Student: The target is bacterial S-adenosylmethionine decarboxylase proenzyme, and the design is a 77-residue minibinder.

Target: MDLLSSRSRGGCNGNVQFDLDMVTYEREKRSVMNTLGRHILGDLWNCDVSCLEDIDYVEKLFVRAALKAGAEVREVAFHKFAPQGVSGVVLISESHLTIHSFPEHGYASIDIYTCGDHLQPEEAFHTIVEGLKCRKYDINEIRRGAVFNT

Starting design: GLKLTKEEKEDLADRALFNAKYYQKYMGPEPEVPIQLGSEESKLLLKAIREARKNKIDNKEDYEKSKKEVLKFLNKQ

Backbone model:
Amino acid sequence: MDLLSSRSRGGCNGNVQFDLDMVTYEREKRSVMNTLGRHILGDLWNCDVSCLEDIDYVEKLFVRAALKAGAEVREVAFHKFAPQGVSGVVLISESHLTIHSFPEHGYASIDIYTCGDHLQPEEAFHTIVEGLKCRKYDINEIRRGAVFNT
Amino acid sequence: GLKLTKEEKEDLADRALFNAKYYQKYMGPEPEVPIQLGSEESKLLLKAIREARKNKIDNKEDYEKSKKEVLKFLNKQ
């Protein structure tokens, strides 16, 4: 059962009218979604624990991911917490990449926020998933700063 | 072309050298990102980074020498 649909119709009844409404909605949403930024949120499960605990490795991985996406690095800050876990940020000219790791759960939450069309945040995401040896992930993209085309 | 002031060229060169040091530290000889997308400003920055990467930067003297080469490159653009 889909209880959280933005359409709130209590699930699909298979009606052709319902399918057409969804297509129209997606077209209108796409036309409004000329946006200032792309915000990729990743939940990375079943990661390699030794990678998640290693602050130097995580820093290297995230800086490499930013560079592979075509970003200009401005600042790098990483911190290891007691008893475990790494938090860090790579500040780029067009926003940032961040991580907070939970090695005890084999988990990392990451975000990649980019502005403009010249960056390839998908390349950063792919690099991070491979580098943490992540076997299961959820990804959501939120478009930020919607502007109407004139 | 872009018309950059002397101050803007200095800033761009420093940014290019800063990023070239991260490439040197973390990417090694890996291929560069292709310079095909983005604004003329973004493309120029990537070209400046490529220029800065031609020299290893391990100390202040290396930095100043590489910066002179990057500025020379920018003045020809």

How does the binder sit?

Tutor: The structures and binding outcomes here are all predictions, with no measurements behind them. The binder's first helix lies across a target helix and the neighbouring strand. Binder Tyr22, Tyr23, Tyr26 and the loop residue Met27 cover a patch that includes target Val63, Leu67 and Val73, while binder Arg15, Phe18 and Asn19 meet the stretch from target Glu72 to Arg74. The binder's loop and second helix add contacts around this site.

Student: What happens in the first trial, p.Asn19Tyr?

Tutor: Predicted affinity decreases sharply against the starting design, our reference until a variant beats it. Asn19 rests against target Glu72 and Val73 and hydrogen-bonds to the Val73 backbone. With tyrosine, the binder cannot be placed reliably, suggesting that a bulky ring cannot stand in for the small amide.

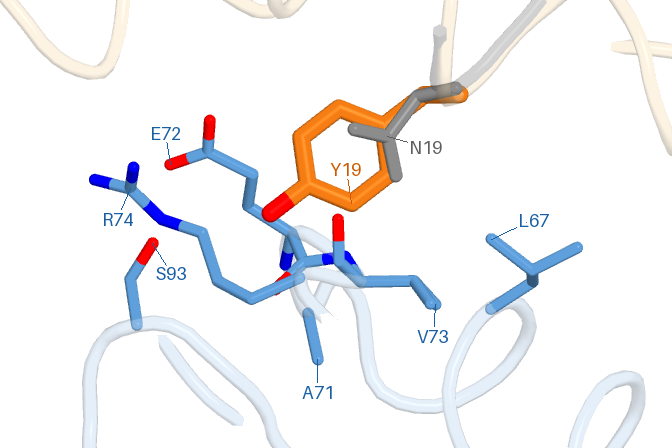
The p.Asn19Tyr variant is laid onto the reference pose near target Glu72 and Val73, with the old side chain gray, the new one orange and target residues blue. Each close-up shows one of several predicted models, with close polar atoms joined by dashes; a bond that most other predictions lack is treated as absent in the text.

Student: And p.Leu46Phe, in the second helix?

Tutor: Predicted affinity is higher, and this variant becomes the reference. Leucine only grazes target Gly70, whereas phenylalanine lies against Gly70 and Ala71, whose small size plausibly leaves room for a ring. The pose also shifts: binder Tyr26 gains packing with target Arg64, and binder Pro34 with Gly70, while binder Arg15 and Ser42 lose packing with target Glu72 and His118, respectively. The benefit may therefore extend beyond the ring itself.

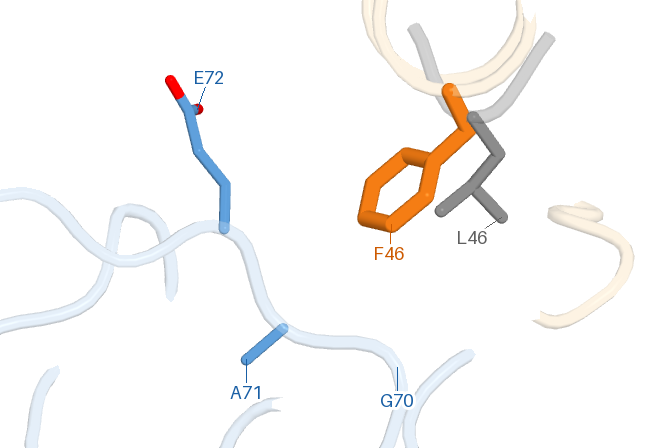
The p.Leu46Phe substitution is shown with target Gly70, Ala71 and Glu72.

Student: With Phe46 carried forward, what does p.Tyr23Leu do?

Tutor: It is predicted to diminish binding greatly. Tyr23, in the first helix, leans on target Leu67, and the leucine variant has no dependable pose. Hydrophobic character alone seems insufficient, so the ring's reach or flat shape may matter.

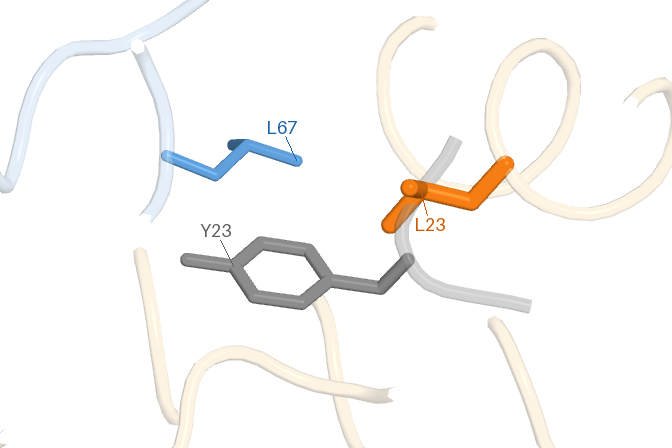
The p.Tyr23Leu substitution is shown beside target Leu67.

Student: How does p.Leu45Val fare?

Tutor: Predicted binding is essentially unchanged, so Leu45 stays. Either side chain reaches target Glu72 from the second helix, although binder Pro34 loses its contact with target Gly70 in the variant. A shorter hydrophobic residue appears adequate here.

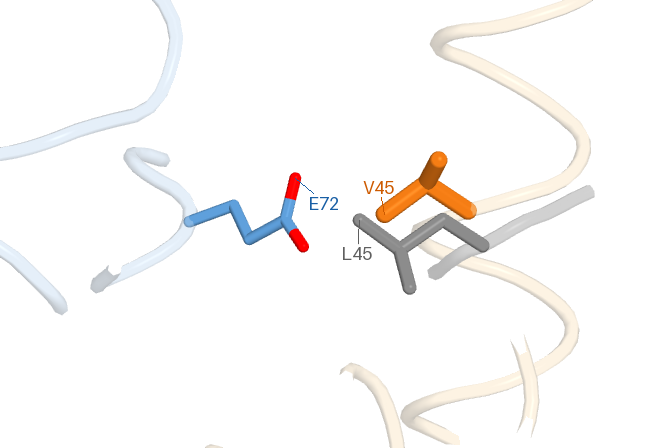
Target Glu72 is drawn next to p.Leu45Val.

Student: What about p.Phe18Ile, in the first helix?

Tutor: Predicted affinity is about the same, and the reference keeps Phe18. Its ring covers target Val73 and Arg74, while isoleucine merely brushes Val73. That packing apparently adds little, so a visible contact need not be an important one.

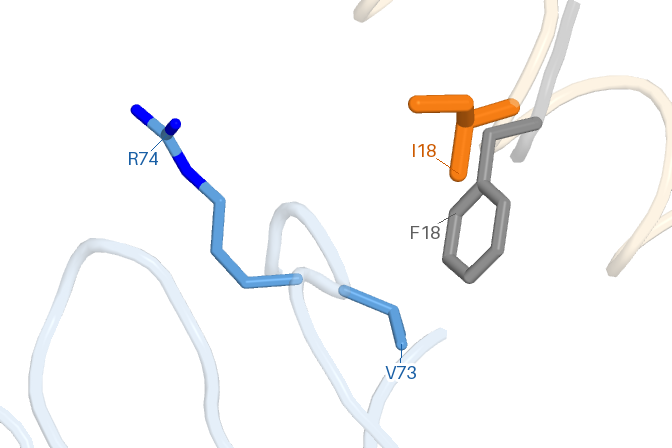
The p.Phe18Ile substitution appears with target Val73 and Arg74.

Student: And p.Gln36His, in the loop?

Tutor: There is no real change in predicted binding, and Gln36 remains. Glutamine hydrogen-bonds to the backbone of target Gly70 and sits against target His118. Histidine keeps only a faint touch on His118, which suggests that this hydrogen bond is dispensable.

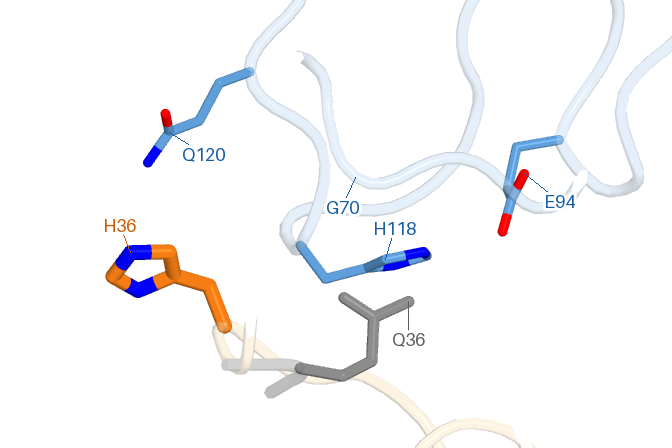
The p.Gln36His substitution is shown among target Gly70, Glu94, His118 and Gln120.

Student: What comes of p.Met27Tyr?

Tutor: Predicted affinity is much lower. Met27, just past the first helix, nestles against target Arg64, Leu67 and Lys68. Tyrosine retains only Leu67, and binder Pro34 comes away from target Gly70. Flexible methionine can probably follow the carbon stems of arginine and lysine in a way a rigid ring cannot.

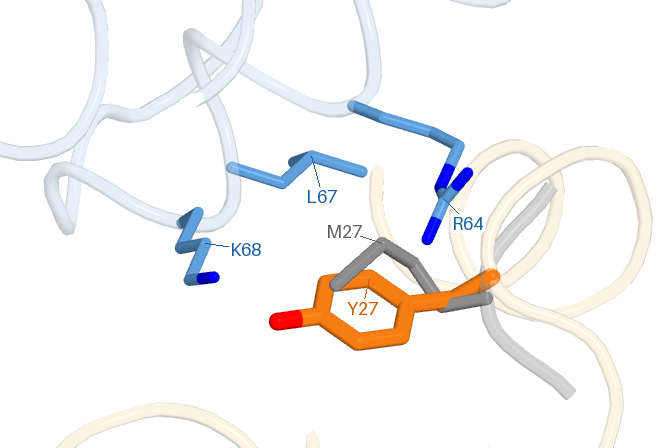
Target Arg64, Leu67 and Lys68 are drawn around p.Met27Tyr.

Student: Back at position 19, how does p.Asn19Gln compare with the reference?

Tutor: Predicted binding is reduced. Glutamine keeps the packing with target Glu72 and Val73 and the backbone hydrogen bond, so its own contacts do not explain the drop. Elsewhere, binder Phe18 loses packing with Val73 and binder Tyr26 with target Arg64, while binder Tyr22 gains target Leu67. Perhaps the extra methylene nudges the helix out of its best fit.

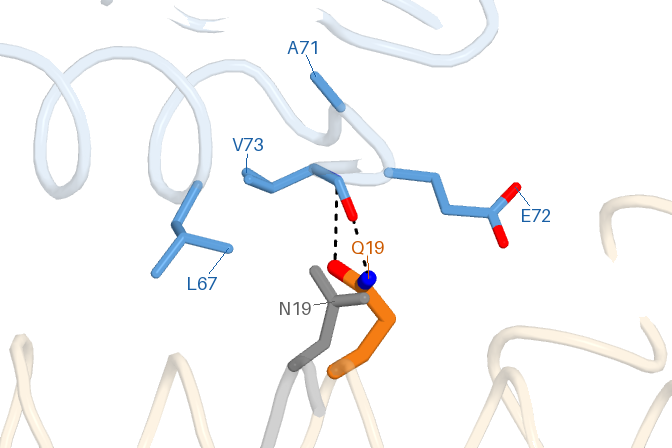
The p.Asn19Gln substitution is shown with target Leu67, Ala71, Glu72 and Val73.

Student: What does p.Tyr26Leu do?

Tutor: Predicted affinity decreases. From the end of the first helix, leucine still meets target Lys60 and Val63. It loses tyrosine's hydrogen bond to target Glu59, along with the packing and backbone hydrogen bond to target Arg64, though binder Arg15 regains packing with target Glu72. Tyrosine's length and polar tip likely suit this charged rim better.

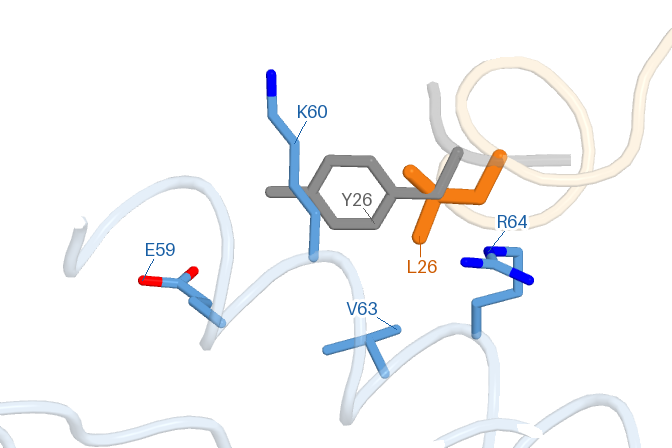
The p.Tyr26Leu substitution appears beside target Glu59, Lys60, Val63 and Arg64.

Student: And p.Arg15Glu, earlier in that helix?

Tutor: Predicted binding is greatly reduced. Arg15 forms a salt bridge with target Glu72, despite lying near the positive target Arg74. With glutamate, no trustworthy pose emerges. A likely cause is the loss of arginine's pairing, possibly worsened by repulsion from Glu72.

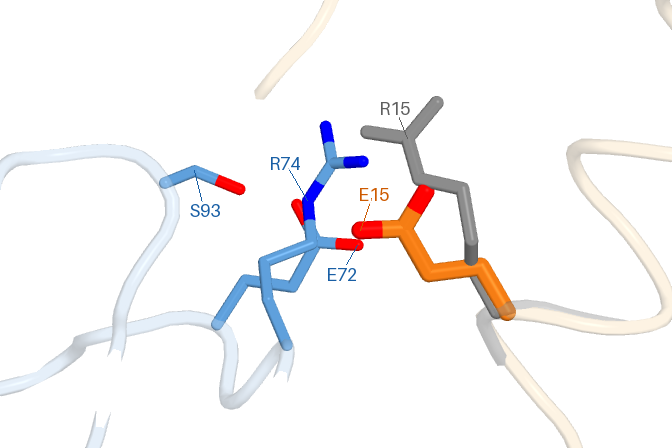
The p.Arg15Glu variant is laid onto the reference pose beside target Glu72, Arg74 and Ser93.

Student: How does the trial of p.Asn19Val turn out?

Tutor: Predicted affinity is far lower, and the binder's placement becomes uncertain. Valine's side chain cannot make asparagine's hydrogen bond to the target Val73 backbone. Taken with tyrosine and glutamine, this suggests that the position needs both a polar group and the proper length.

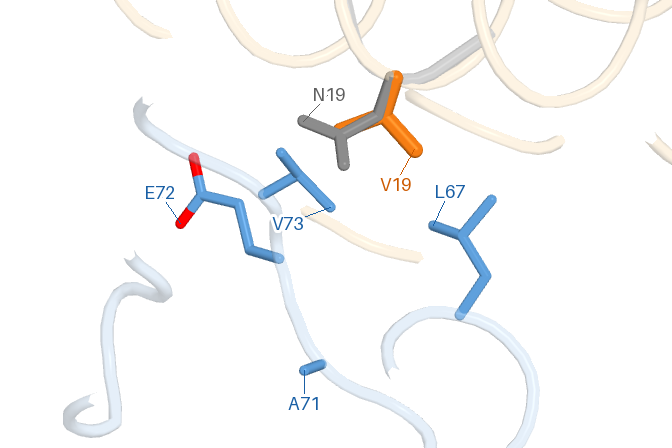
The p.Asn19Val variant is overlaid on the reference pose with target Leu67, Ala71, Glu72 and Val73.

Student: What about p.Leu37Phe, in the loop?

Tutor: Predicted affinity holds roughly level, so Leu37 is kept. Leucine skims target His118, and phenylalanine only skims Asp117 and His118. Binder Arg15 gains packing with target Glu72 and binder Glu30 pairs with target Arg64, while binder Pro34 loses target Gly70. Position 37 seems too peripheral for a larger ring to matter.

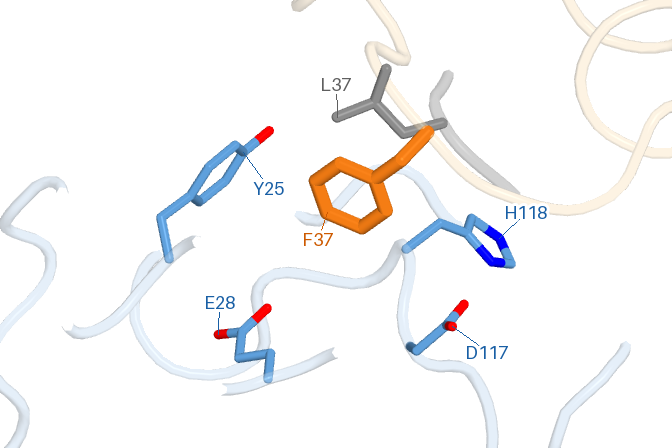
The p.Leu37Phe substitution is shown near target Asp117 and His118, with the old binder laid onto the new pose.

Student: What is the result for p.Tyr23Arg?

Tutor: Predicted affinity decreases steeply. Tyrosine's contact with target Leu67 gives way to a complex with no settled arrangement. Arginine has length, but its flexible, charged side chain is presumably a poor cover for leucine.

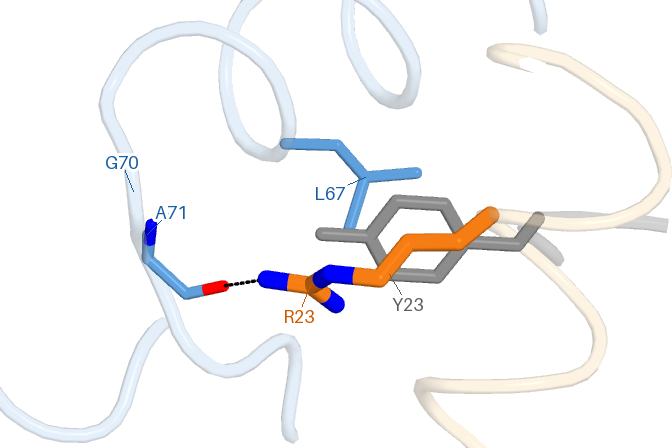
Target Leu67, Gly70 and Ala71 are drawn with p.Tyr23Arg.

Student: And the opposite charge, p.Tyr23Glu?

Tutor: This too is predicted to diminish binding severely, again without a reliable pose. Since aliphatic, positive and negative replacements all fare badly, the simplest inference is that target Leu67 is best matched by tyrosine's aromatic face.

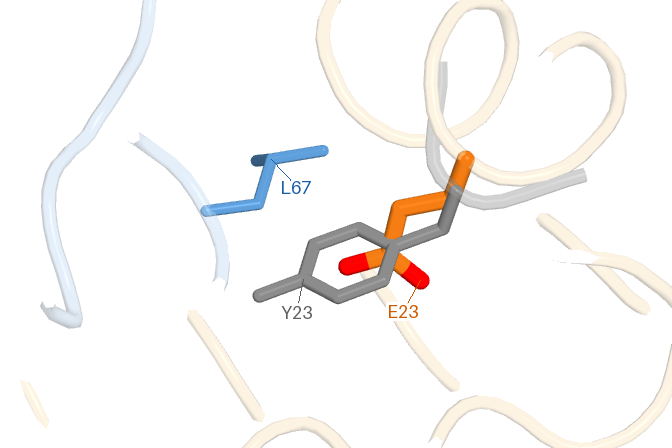
The p.Tyr23Glu substitution appears next to target Leu67.

Student: How does p.Arg15Lys do?

Tutor: Predicted affinity is much lower. Lysine keeps the positive charge, yet the binder has no convincing placement. The salt bridge to target Glu72 may depend on arginine's longer reach and broad guanidinium group, which both lysine and glutamate lack.

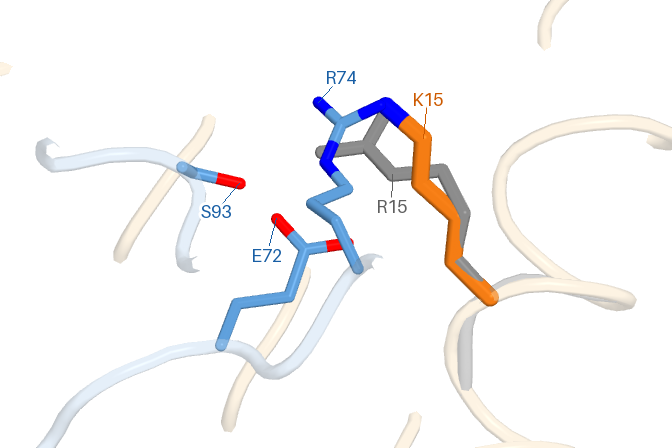
The p.Arg15Lys variant is overlaid on the reference pose near target Glu72, Arg74 and Ser93.

Student: What happens with p.Pro31Asp, in the loop?

Tutor: Predicted affinity increases greatly, making this the new reference. Proline has no lasting contact with the target, whereas aspartate forms salt bridges with target Arg64 and Lys68. Binder Tyr26 trades packing with Arg64 for packing with target Glu59, and binder Met27 loses Lys68. Matching this positive patch probably drives the gain, though removing proline may also let the loop adjust.

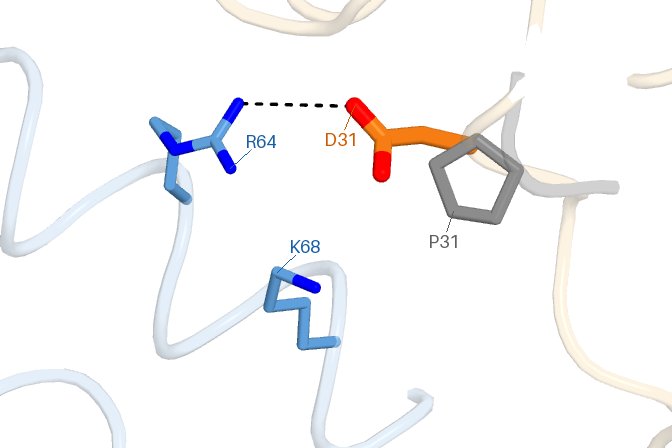
The p.Pro31Asp substitution is shown with target Arg64 and Lys68.

Student: Which design comes out best overall?

Tutor: The one carrying p.Leu46Phe and p.Pro31Asp. Its predicted affinity is far higher than that of the starting design, and its interface is modelled with confidence.

Final design: GLKLTKEEKEDLADRALFNAKYYQKYMGPEDEVPIQLGSEESKLLFKAIREARKNKIDNKEDYEKSKKEVLKFLNKQ

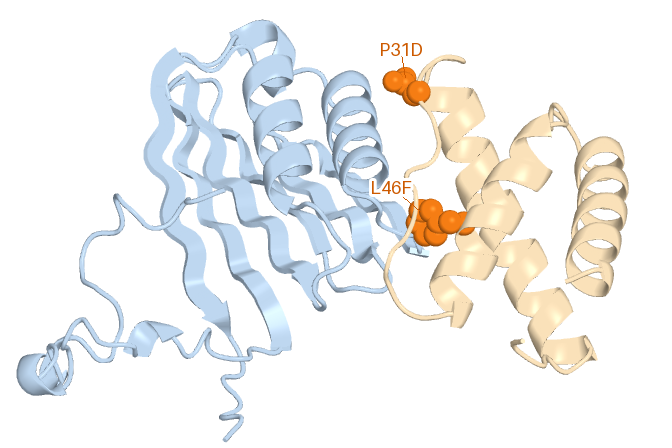
The whole final complex is shown with the target pale blue, the binder pale orange, and the changed side chains, Asp31 and Phe46, as orange spheres.

Student: So what does this target want from a binder?

Tutor: The predictions favor a first helix with arginine at 15 to pair with target Glu72, asparagine at 19 to bond to the target Val73 backbone, tyrosine at 23 against target Leu67, and tyrosine at 26 reaching target Glu59. Beyond that helix, they favor flexible methionine at 27, aspartate at 31 facing target Arg64 and Lys68, and phenylalanine at 46 over target Gly70 and Ala71. Binder positions 18, 36, 37 and 45 each tolerate the one alternative tried.

For predicted binding, the things to avoid are a longer or nonpolar side chain at 19, aliphatic or charged residues at 23, leucine at 26, tyrosine at 27, and replacing Arg15, even with a residue of the same charge.